Scientist: A tryptophan near the tail of our target, a helicase-related protein from Acinetobacter baumannii, rests against the middle helix of an 86-residue minibinder.

The target sequence is VEGKPWFGNWESDCMSYNEIYDDSITHNKIAWTMALDRLKWNLNQGRYPALVVCKHIAHCENLCKFFKKKLDIKYNIACVHVNTHTKLRQQIMKDFREGKIDILVSTTIIARGKNFPKLRYLLNTASMDSQEKSIQFLGRLVRKDESKSKVYLDDLHYPGNYLSRHGNHRRKYYQDQGLKVIRLSKLWDKYPRHKPFQG

The starting binder is MSPKAQAYKEWVKNSAKMLLELAQKTDDPQELREIFLAILYVIAETKKEVKGFPYMDELIELVDKYSSDSKEQVVNFLKDIIELLS

Predicted complex (target, then binder):
Amino acid sequence: VEGKPWFGNWESDCMSYNEIYDDSITHNKIAWTMALDRLKWNLNQGRYPALVVCKHIAHCENLCKFFKKKLDIKYNIACVHVNTHTKLRQQIMKDFREGKIDILVSTTIIARGKNFPKLRYLLNTASMDSQEKSIQFLGRLVRKDESKSKVYLDDLHYPGNYLSRHGNHRRKYYQDQGLKVIRLSKLWDKYPRHKPFQG
Amino acid sequence: MSPKAQAYKEWVKNSAKMLLELAQKTDDPQELREIFLAILYVIAETKKEVKGFPYMDELIELVDKYSSDSKEQVVNFLKDIIELLS
């Protein structure tokens, strides 16, 4: 098992992917803050409309509420997922395509939508494996030959079992699609650090 | 407190000290954002690796209190982490 096989090994072997996901992402305010920080930087660069992708409805709702609380009120923020009433979801999607919504927080139902010609920024907060159709759809949204406008992509890479491996697979997928992948952790490369129990 | 929890407490504190030195030497907004994200990563790793880490509720309150919007915010965040873990 990848990760930290110290004194929690037998519990680690029993924890489900969904339990790890919920603890590390869906209900983790630290992860929400990382997403917010990346979003704010890109918004300050004028990169909107922005699409923020989540895997779970609860994460989508948590993150949308968190963004509304923390971001400048001037930004029009909306949330869509499978439980959003169909007529409302269709209107939100239309408004986003037309640039009337600055920030859309959505589950992977976004993959059922058409092209988003005004999209400037894509933030993937979902820790999906690269084989999932939703990741492949997101990769096509940002490729230059699929869009006339340049689209910036941030993909959050989470530590720990399953999540880190899935992040590595997504990075390879993006590289195979011809995207230039730049790691944000350049500072750590310059100033090495030692995590406990790994030397 | 367990030996694992003690080791992670020191790791968070020492990481915050190193990052504070870097934060005090720069005015570059991008470097300050990278420093902010770096300490968030250390806290997140600690949360994942040490169940019931004694300082986690207080650390999360500090995460919610601060941002990377200014040098002052990043510096004060790191200082408060160091004080909490001292």

How are substitutions in the binder judged?

Colleague: Structures and binding effects are predictions from scoring modelled interfaces, with nothing measured. Each candidate is built on and compared with the best design so far, the reference.

Scientist: What happens with Leu40His + Glu45Val? In helix 2, Leu40 packs against target Ile30, Thr33 and Met34, while Glu45 touches target Pro159 and pairs with Lys195.

Colleague: The candidate is far inferior by the score, and no reliable bound arrangement emerges. Placing a polar ring on a greasy patch and removing a salt bridge could both hurt, but their effects cannot be separated.

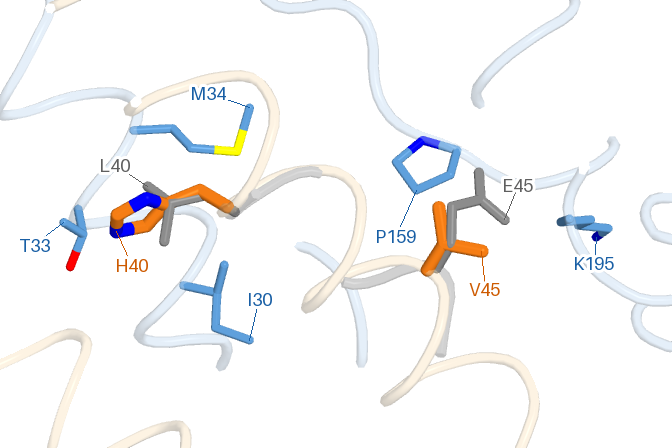
Leu40His + Glu45Val, with old side chains gray, new ones orange, and target Ile30, Thr33, Met34, Pro159 and Lys195 blue. In every panel, a dashed line is a polar contact in that particular model; only those that persist from model to model count as bonds in the text.

Scientist: And Leu40Val + Asp64Trp? That changes the same leucine, plus a helix 3 aspartate that forms salt bridges with target Lys29 and Lys70.

Colleague: The modelled interface deteriorates sharply, again leaving the binder's placement uncertain. Valine may be too short for the patch, and bulky tryptophan cannot balance the lysines' charge. Either could be responsible.

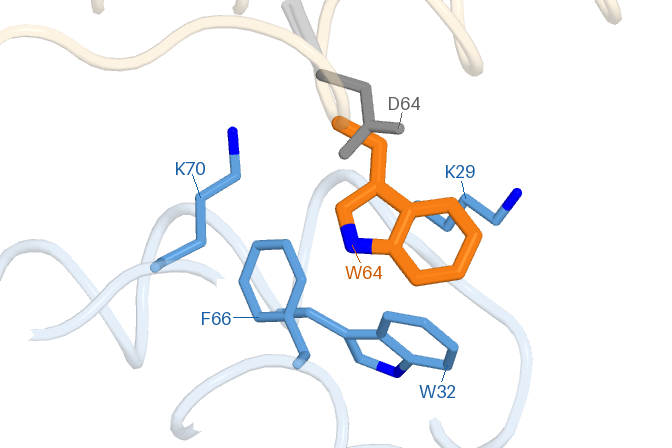
Asp64Trp near target Lys29, Trp32, Phe66 and Lys70.

Scientist: What about Leu22Val + Tyr41Trp? Leu22 in helix 1 touches target Tyr191, and Tyr41 in helix 2 touches target Pro159.

Colleague: The score is about level, so the starting design remains the reference. Val22 keeps its contact, and the new tryptophan reaches target Met34 as well as Pro159, without evident net benefit.

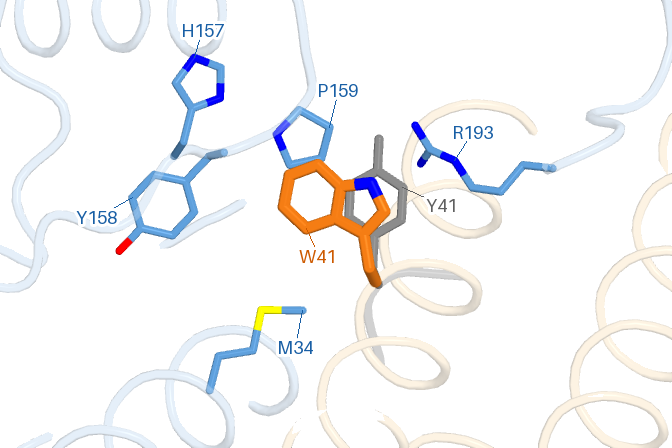
Tyr41Trp among target Met34, His157, Tyr158, Pro159 and Arg193.

Scientist: Consider Tyr8Gly + Asp69Tyr. Tyr8 in helix 1 lies against target Lys195 and Pro196, and loop residue Asp69 pairs with target Lys40.

Colleague: That is inferior by the score. Gly8 only grazes target Phe197, and Tyr69 trades the salt bridge for a hydrogen bond to target Asp37. The binder shifts, and its Arg33 leaves target Trp41 and nears the like-charged Arg38. Lost ring packing, a floppier helix and the missing charge pair may all contribute.

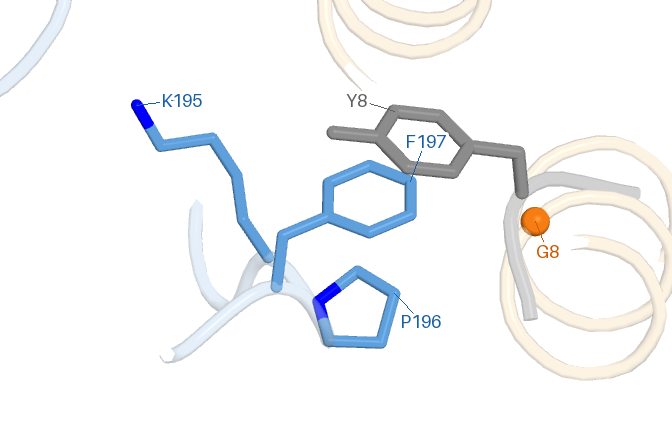
Tyr8Gly beside target Lys195, Pro196 and Phe197.

Scientist: How does Gln30Ala fare? This helix 2 glutamine has no persistent contact with the target.

Colleague: The modelled interface is essentially unchanged, and the reference stays. Alanine finds no partner either, which probably explains the indifference.

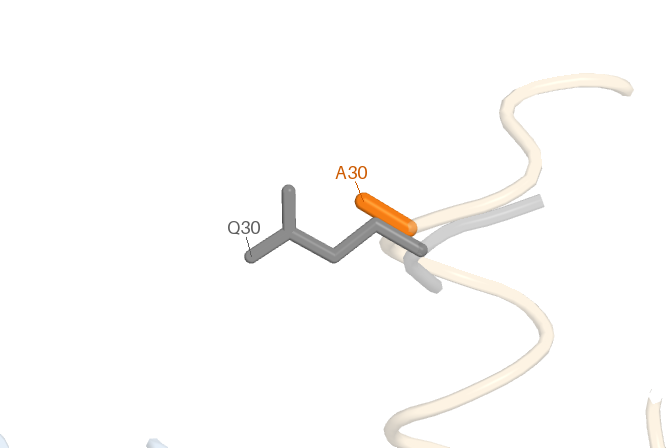
Gln30Ala, with no target residue near enough to draw.

Scientist: Next is Ile43Leu + Ser68Ala. Ile43 in helix 2 sits against target Ile30, and loop residue Ser68 hydrogen-bonds to target Asp37.

Colleague: The modelled interface improves, and both substitutions enter the reference. Each new residue only brushes its old partner, so local contacts don't explain the gain. Elsewhere, binder Gln30 now meets target Trp41, and binder Lys47 meets target Asn28. Perhaps the helices settle differently, but neither substitution can be credited alone.

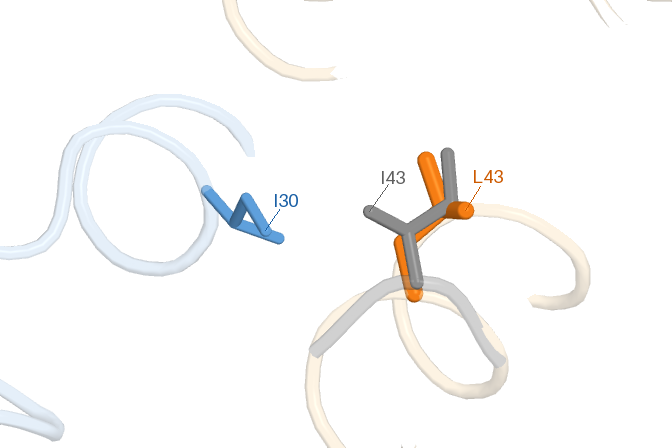
Ile43Leu next to target Ile30.

Scientist: What does Trp11Tyr do? In this reference, the helix 1 tryptophan leans on target Lys195 and Pro196.

Colleague: It is superior by the score and is carried forward. Tyr11 keeps those contacts, adds target Arg193 and His194, and hydrogen-bonds to that arginine. A smaller ring with a polar tip seems to fit this loop more closely.

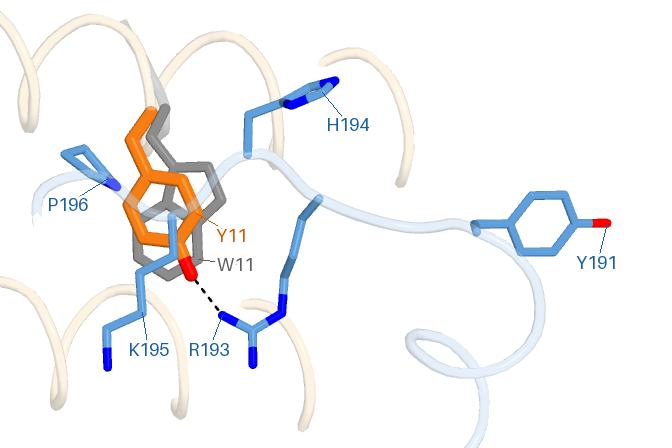
Trp11Tyr along target Tyr191, Arg193, His194, Lys195 and Pro196.

Scientist: And Leu22Ile, where the leucine contacts target Tyr191?

Colleague: The score hardly moves, so the reference keeps leucine. Isoleucine touches the same ring, as valine does, suggesting that the exact aliphatic shape matters little here.

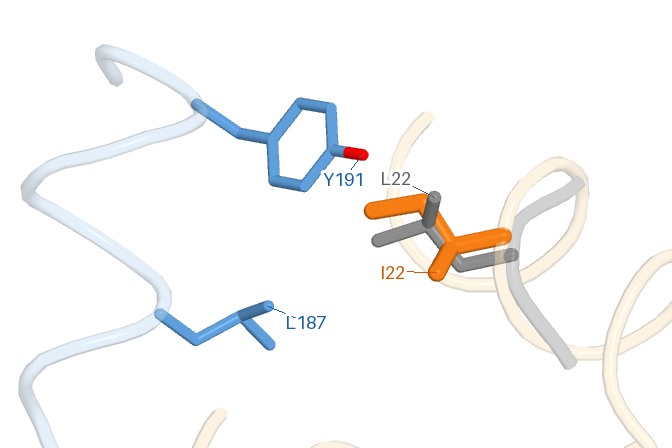
Leu22Ile near target Leu187 and Tyr191.

Scientist: Take Val63Tyr + Asp69Lys. Val63 in helix 3 covers target Ile30 and Thr33, and Asp69 has its salt bridge to target Lys40.

Colleague: The modelled interface deteriorates greatly. Tyr63 keeps target Thr33 and hydrogen-bonds to Asp37 but leaves Ile30, while Lys69 merely skims target Asn44. Binder Phe36 also loses target Thr33 and Asp37. The larger ring may crowd it out, and the reversed charge may be repelled by target Lys40.

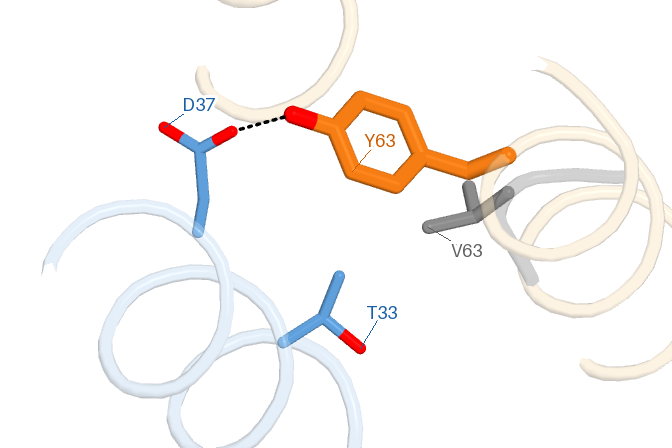
Val63Tyr near target Thr33 and Asp37, with the old binder overlaid on the new pose.

Scientist: What about Gln30Val, now that the glutamine touches target Trp41?

Colleague: It is comparable by the score and is not adopted. Valine rests on the same tryptophan, so that contact apparently needs no amide.

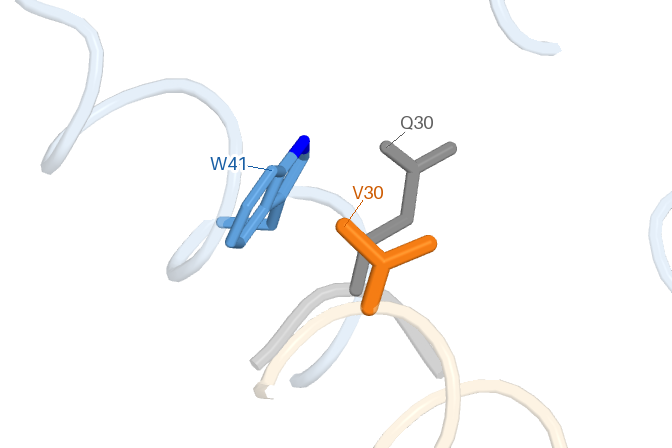
Gln30Val beside target Trp41.

Scientist: How about Lys47Tyr + Ala68Lys? Lys47 in helix 2 makes a salt bridge and a backbone hydrogen bond with target Asp23 and touches Asn28. Ala68 scarcely reaches target Asp37.

Colleague: This candidate is far inferior by the score. Tyr47 spreads along target His27 through Ile30, and Lys68 pairs with target Asp37. However, the links to target Asp23 vanish, and binder Phe36 again loses its partners. Those losses plausibly outweigh the new contacts.

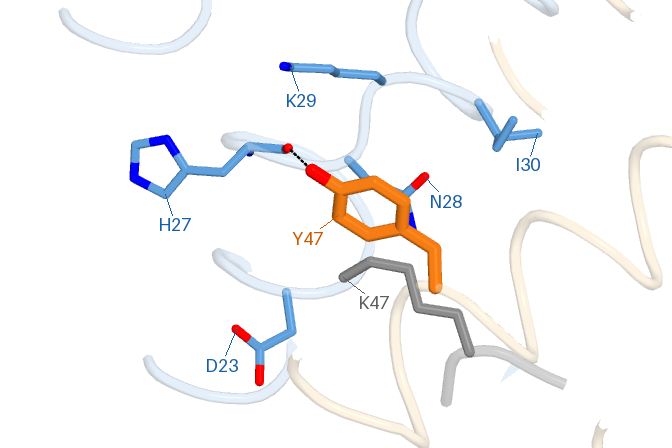
Lys47Tyr among target Asp23, His27, Asn28, Lys29 and Ile30.

Scientist: Then Leu22Ile + Lys48Ala? Leu22 still meets target Tyr191, and Lys48 in helix 2 lies against target Gly160.

Colleague: The modelled interface improves, making this the reference. Ile22 keeps its contact, and Ala48 lightly touches target Ser24, Pro159 and Gly160. Binder Tyr41 gains a hydrogen bond to target His157, and binder Leu37 reaches target Leu184. Since Leu22Ile alone is neutral, Lys48Ala probably drives the gain, perhaps by letting the helix seat more comfortably.

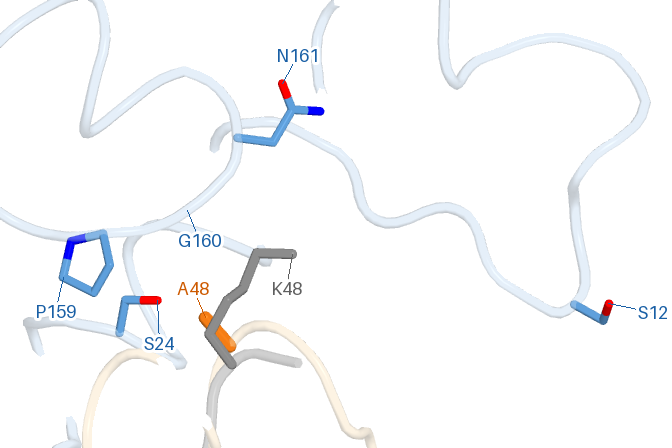
Lys48Ala near target Ser12, Ser24, Pro159, Gly160 and Asn161.

Scientist: What follows from Ile60Leu? This helix 3 isoleucine contacts target Lys29 and Ile30.

Colleague: There is no appreciable change by the score, and isoleucine stays. Leucine retains only target Ile30, so the packing against the lysine seems dispensable here.

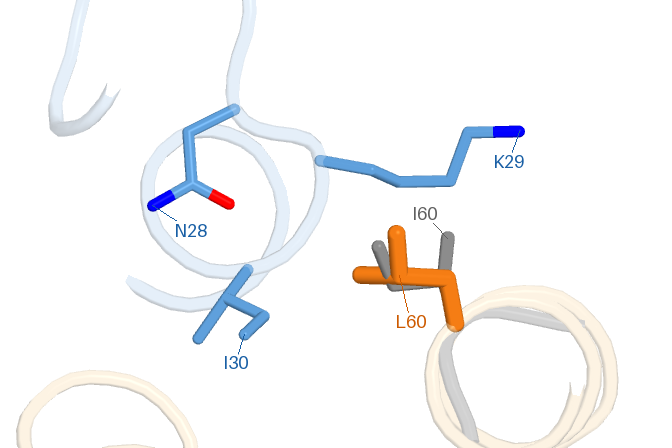
Ile60Leu beside target Asn28, Lys29 and Ile30.

Scientist: And Ile22Tyr + Leu40Ile? Ile22 touches target Tyr191, while Leu40 spans target Ile30, Thr33 and Met34.

Colleague: The candidate roughly ties with the reference, which stands. Tyr22 adds a hydrogen bond to the backbone of target Lys190, while Ile40 keeps target Thr33 and Met34 but loses Ile30. Gains may offset losses. Position 40 apparently tolerates another hydrophobic residue of leucine's size, at least in this pairing.

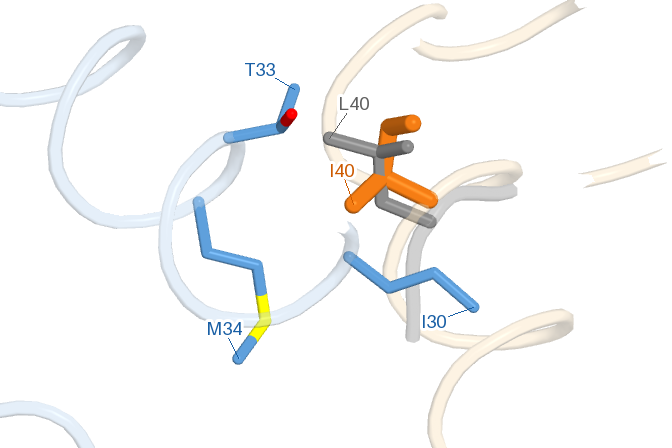
Leu40Ile facing target Ile30, Thr33 and Met34.

Scientist: What of Asp69Glu, at the loop's salt bridge to target Lys40?

Colleague: The modelled interface holds steady, and aspartate is retained. Glutamate preserves the bridge and also packs against the lysine. Charge seems to matter more than length, consistent with the inferior tyrosine and lysine candidates, although both carry second substitutions.

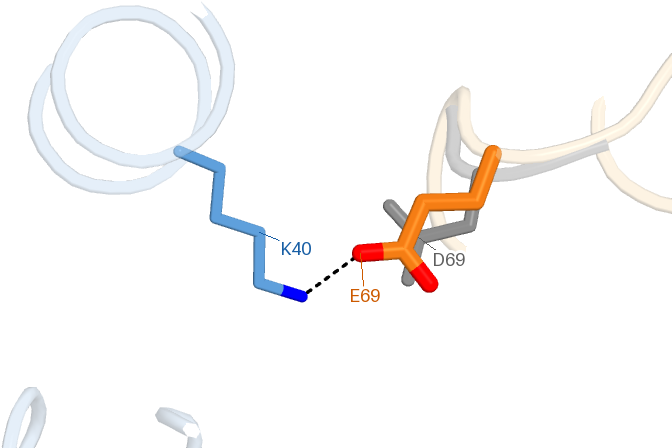
Asp69Glu next to target Lys40.

Scientist: How does Arg33Leu compare? The helix 2 arginine pairs with target Asp37 and lies against Trp41.

Colleague: It is about equal by the score and is not kept. Leucine touches both target residues without a salt bridge, suggesting that packing can stand in for this particular charge pair.

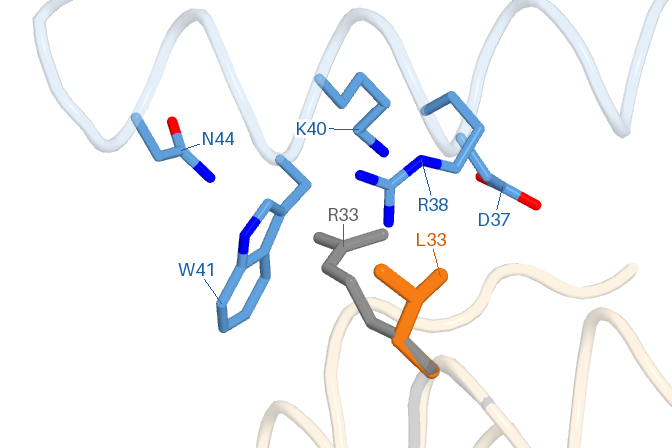
Arg33Leu among target Asp37, Arg38, Lys40, Trp41 and Asn44.

Scientist: Consider Tyr8His + Ala44Ser. Tyr8 now contacts target Pro196 and Phe197 and hydrogen-bonds to the proline's backbone. Ala44 in helix 2 touches target Pro159.

Colleague: The modelled interface neither improves nor deteriorates noticeably, so the reference holds. His8 keeps only the packing against target Pro196, and Ser44 still meets Pro159. Binder Glu45 regains a salt bridge with target Lys195, which may compensate. Unlike glycine, histidine also leaves a ring at position 8.

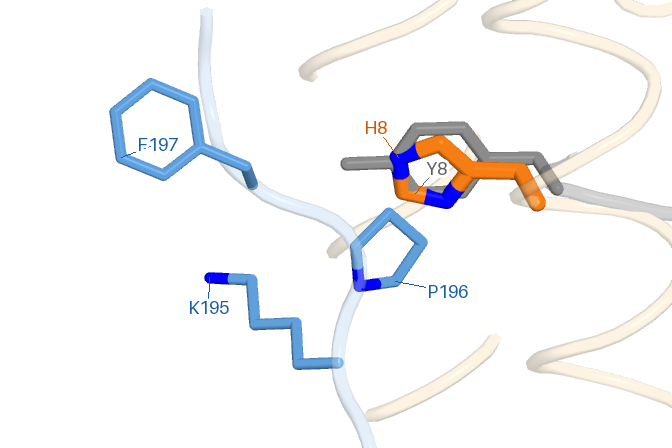
Tyr8His beside target Lys195, Pro196 and Phe197.

Scientist: And Glu34Ala? This helix 2 glutamate makes only glancing contact with target Leu184, Lys186 and Leu187.

Colleague: The score is much the same, and glutamate stays. Alanine just brushes target Leu187, so the position looks peripheral.

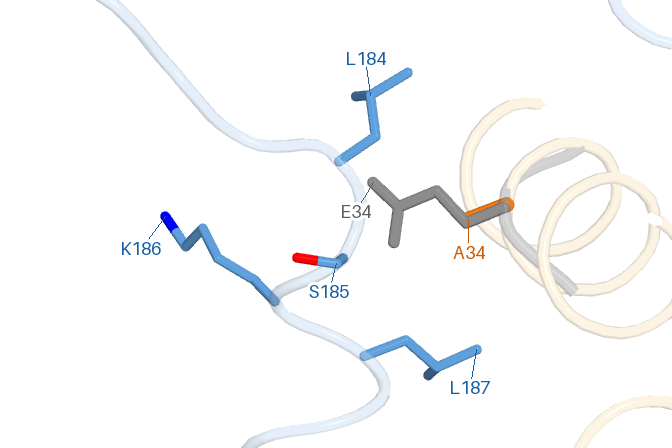
Glu34Ala near target Leu184, Ser185, Lys186 and Leu187.

Scientist: Which design is best overall?

Colleague: The one carrying Trp11Tyr + Leu22Ile + Ile43Leu + Lys48Ala + Ser68Ala. It is far superior to the start by the score, and its interface is predicted with confidence.

Its sequence is MSPKAQAYKEYVKNSAKMLLEIAQKTDDPQELREIFLAILYVLAETKAEVKGFPYMDELIELVDKYSADSKEQVVNFLKDIIELLS

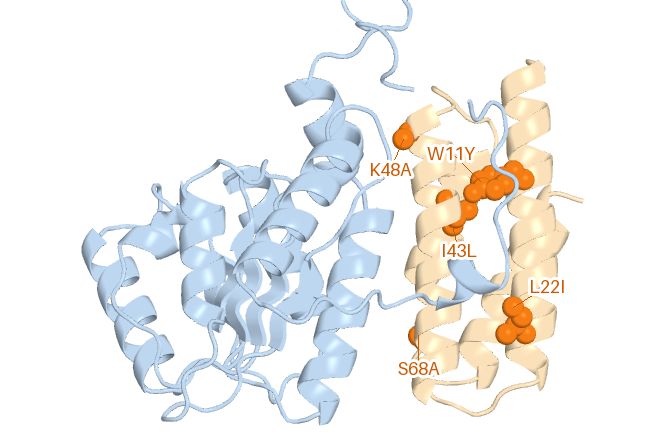
The whole final complex, with the target pale blue, the binder pale orange and side chains that differ from the start as orange spheres.

Scientist: So what does this target want from a binder?

Colleague: The predictions favor a hydrophobic centre, with binder Phe36, Leu37, Leu40, Ile60 and Val63 covering the target helix around Ile30, Thr33 and Met34. Binder Ala38 and Tyr41 meet the target's tail tryptophan, Trp188. Rings at binder positions 8 and 11 suit the target loop around Pro196, with tyrosine preferred to tryptophan at 11. Small alanine is favored at 48, and Leu43 with Ala68 as a pair.

Around that centre, they favor keeping complementary charges: binder Lys47 for target Asp23, binder Asp64 for target Lys29 and Lys70, and an acid at 69 for target Lys40. Binder positions 22, 30, 33 and 34 look permissive. The changes to avoid appear to be breaking those charge pairs, a polar or shorter residue at 40, glycine at 8, and bulk at 63 or 68 that may displace Phe36. Each of those cautions rests on paired substitutions, so the individual blame remains an inference.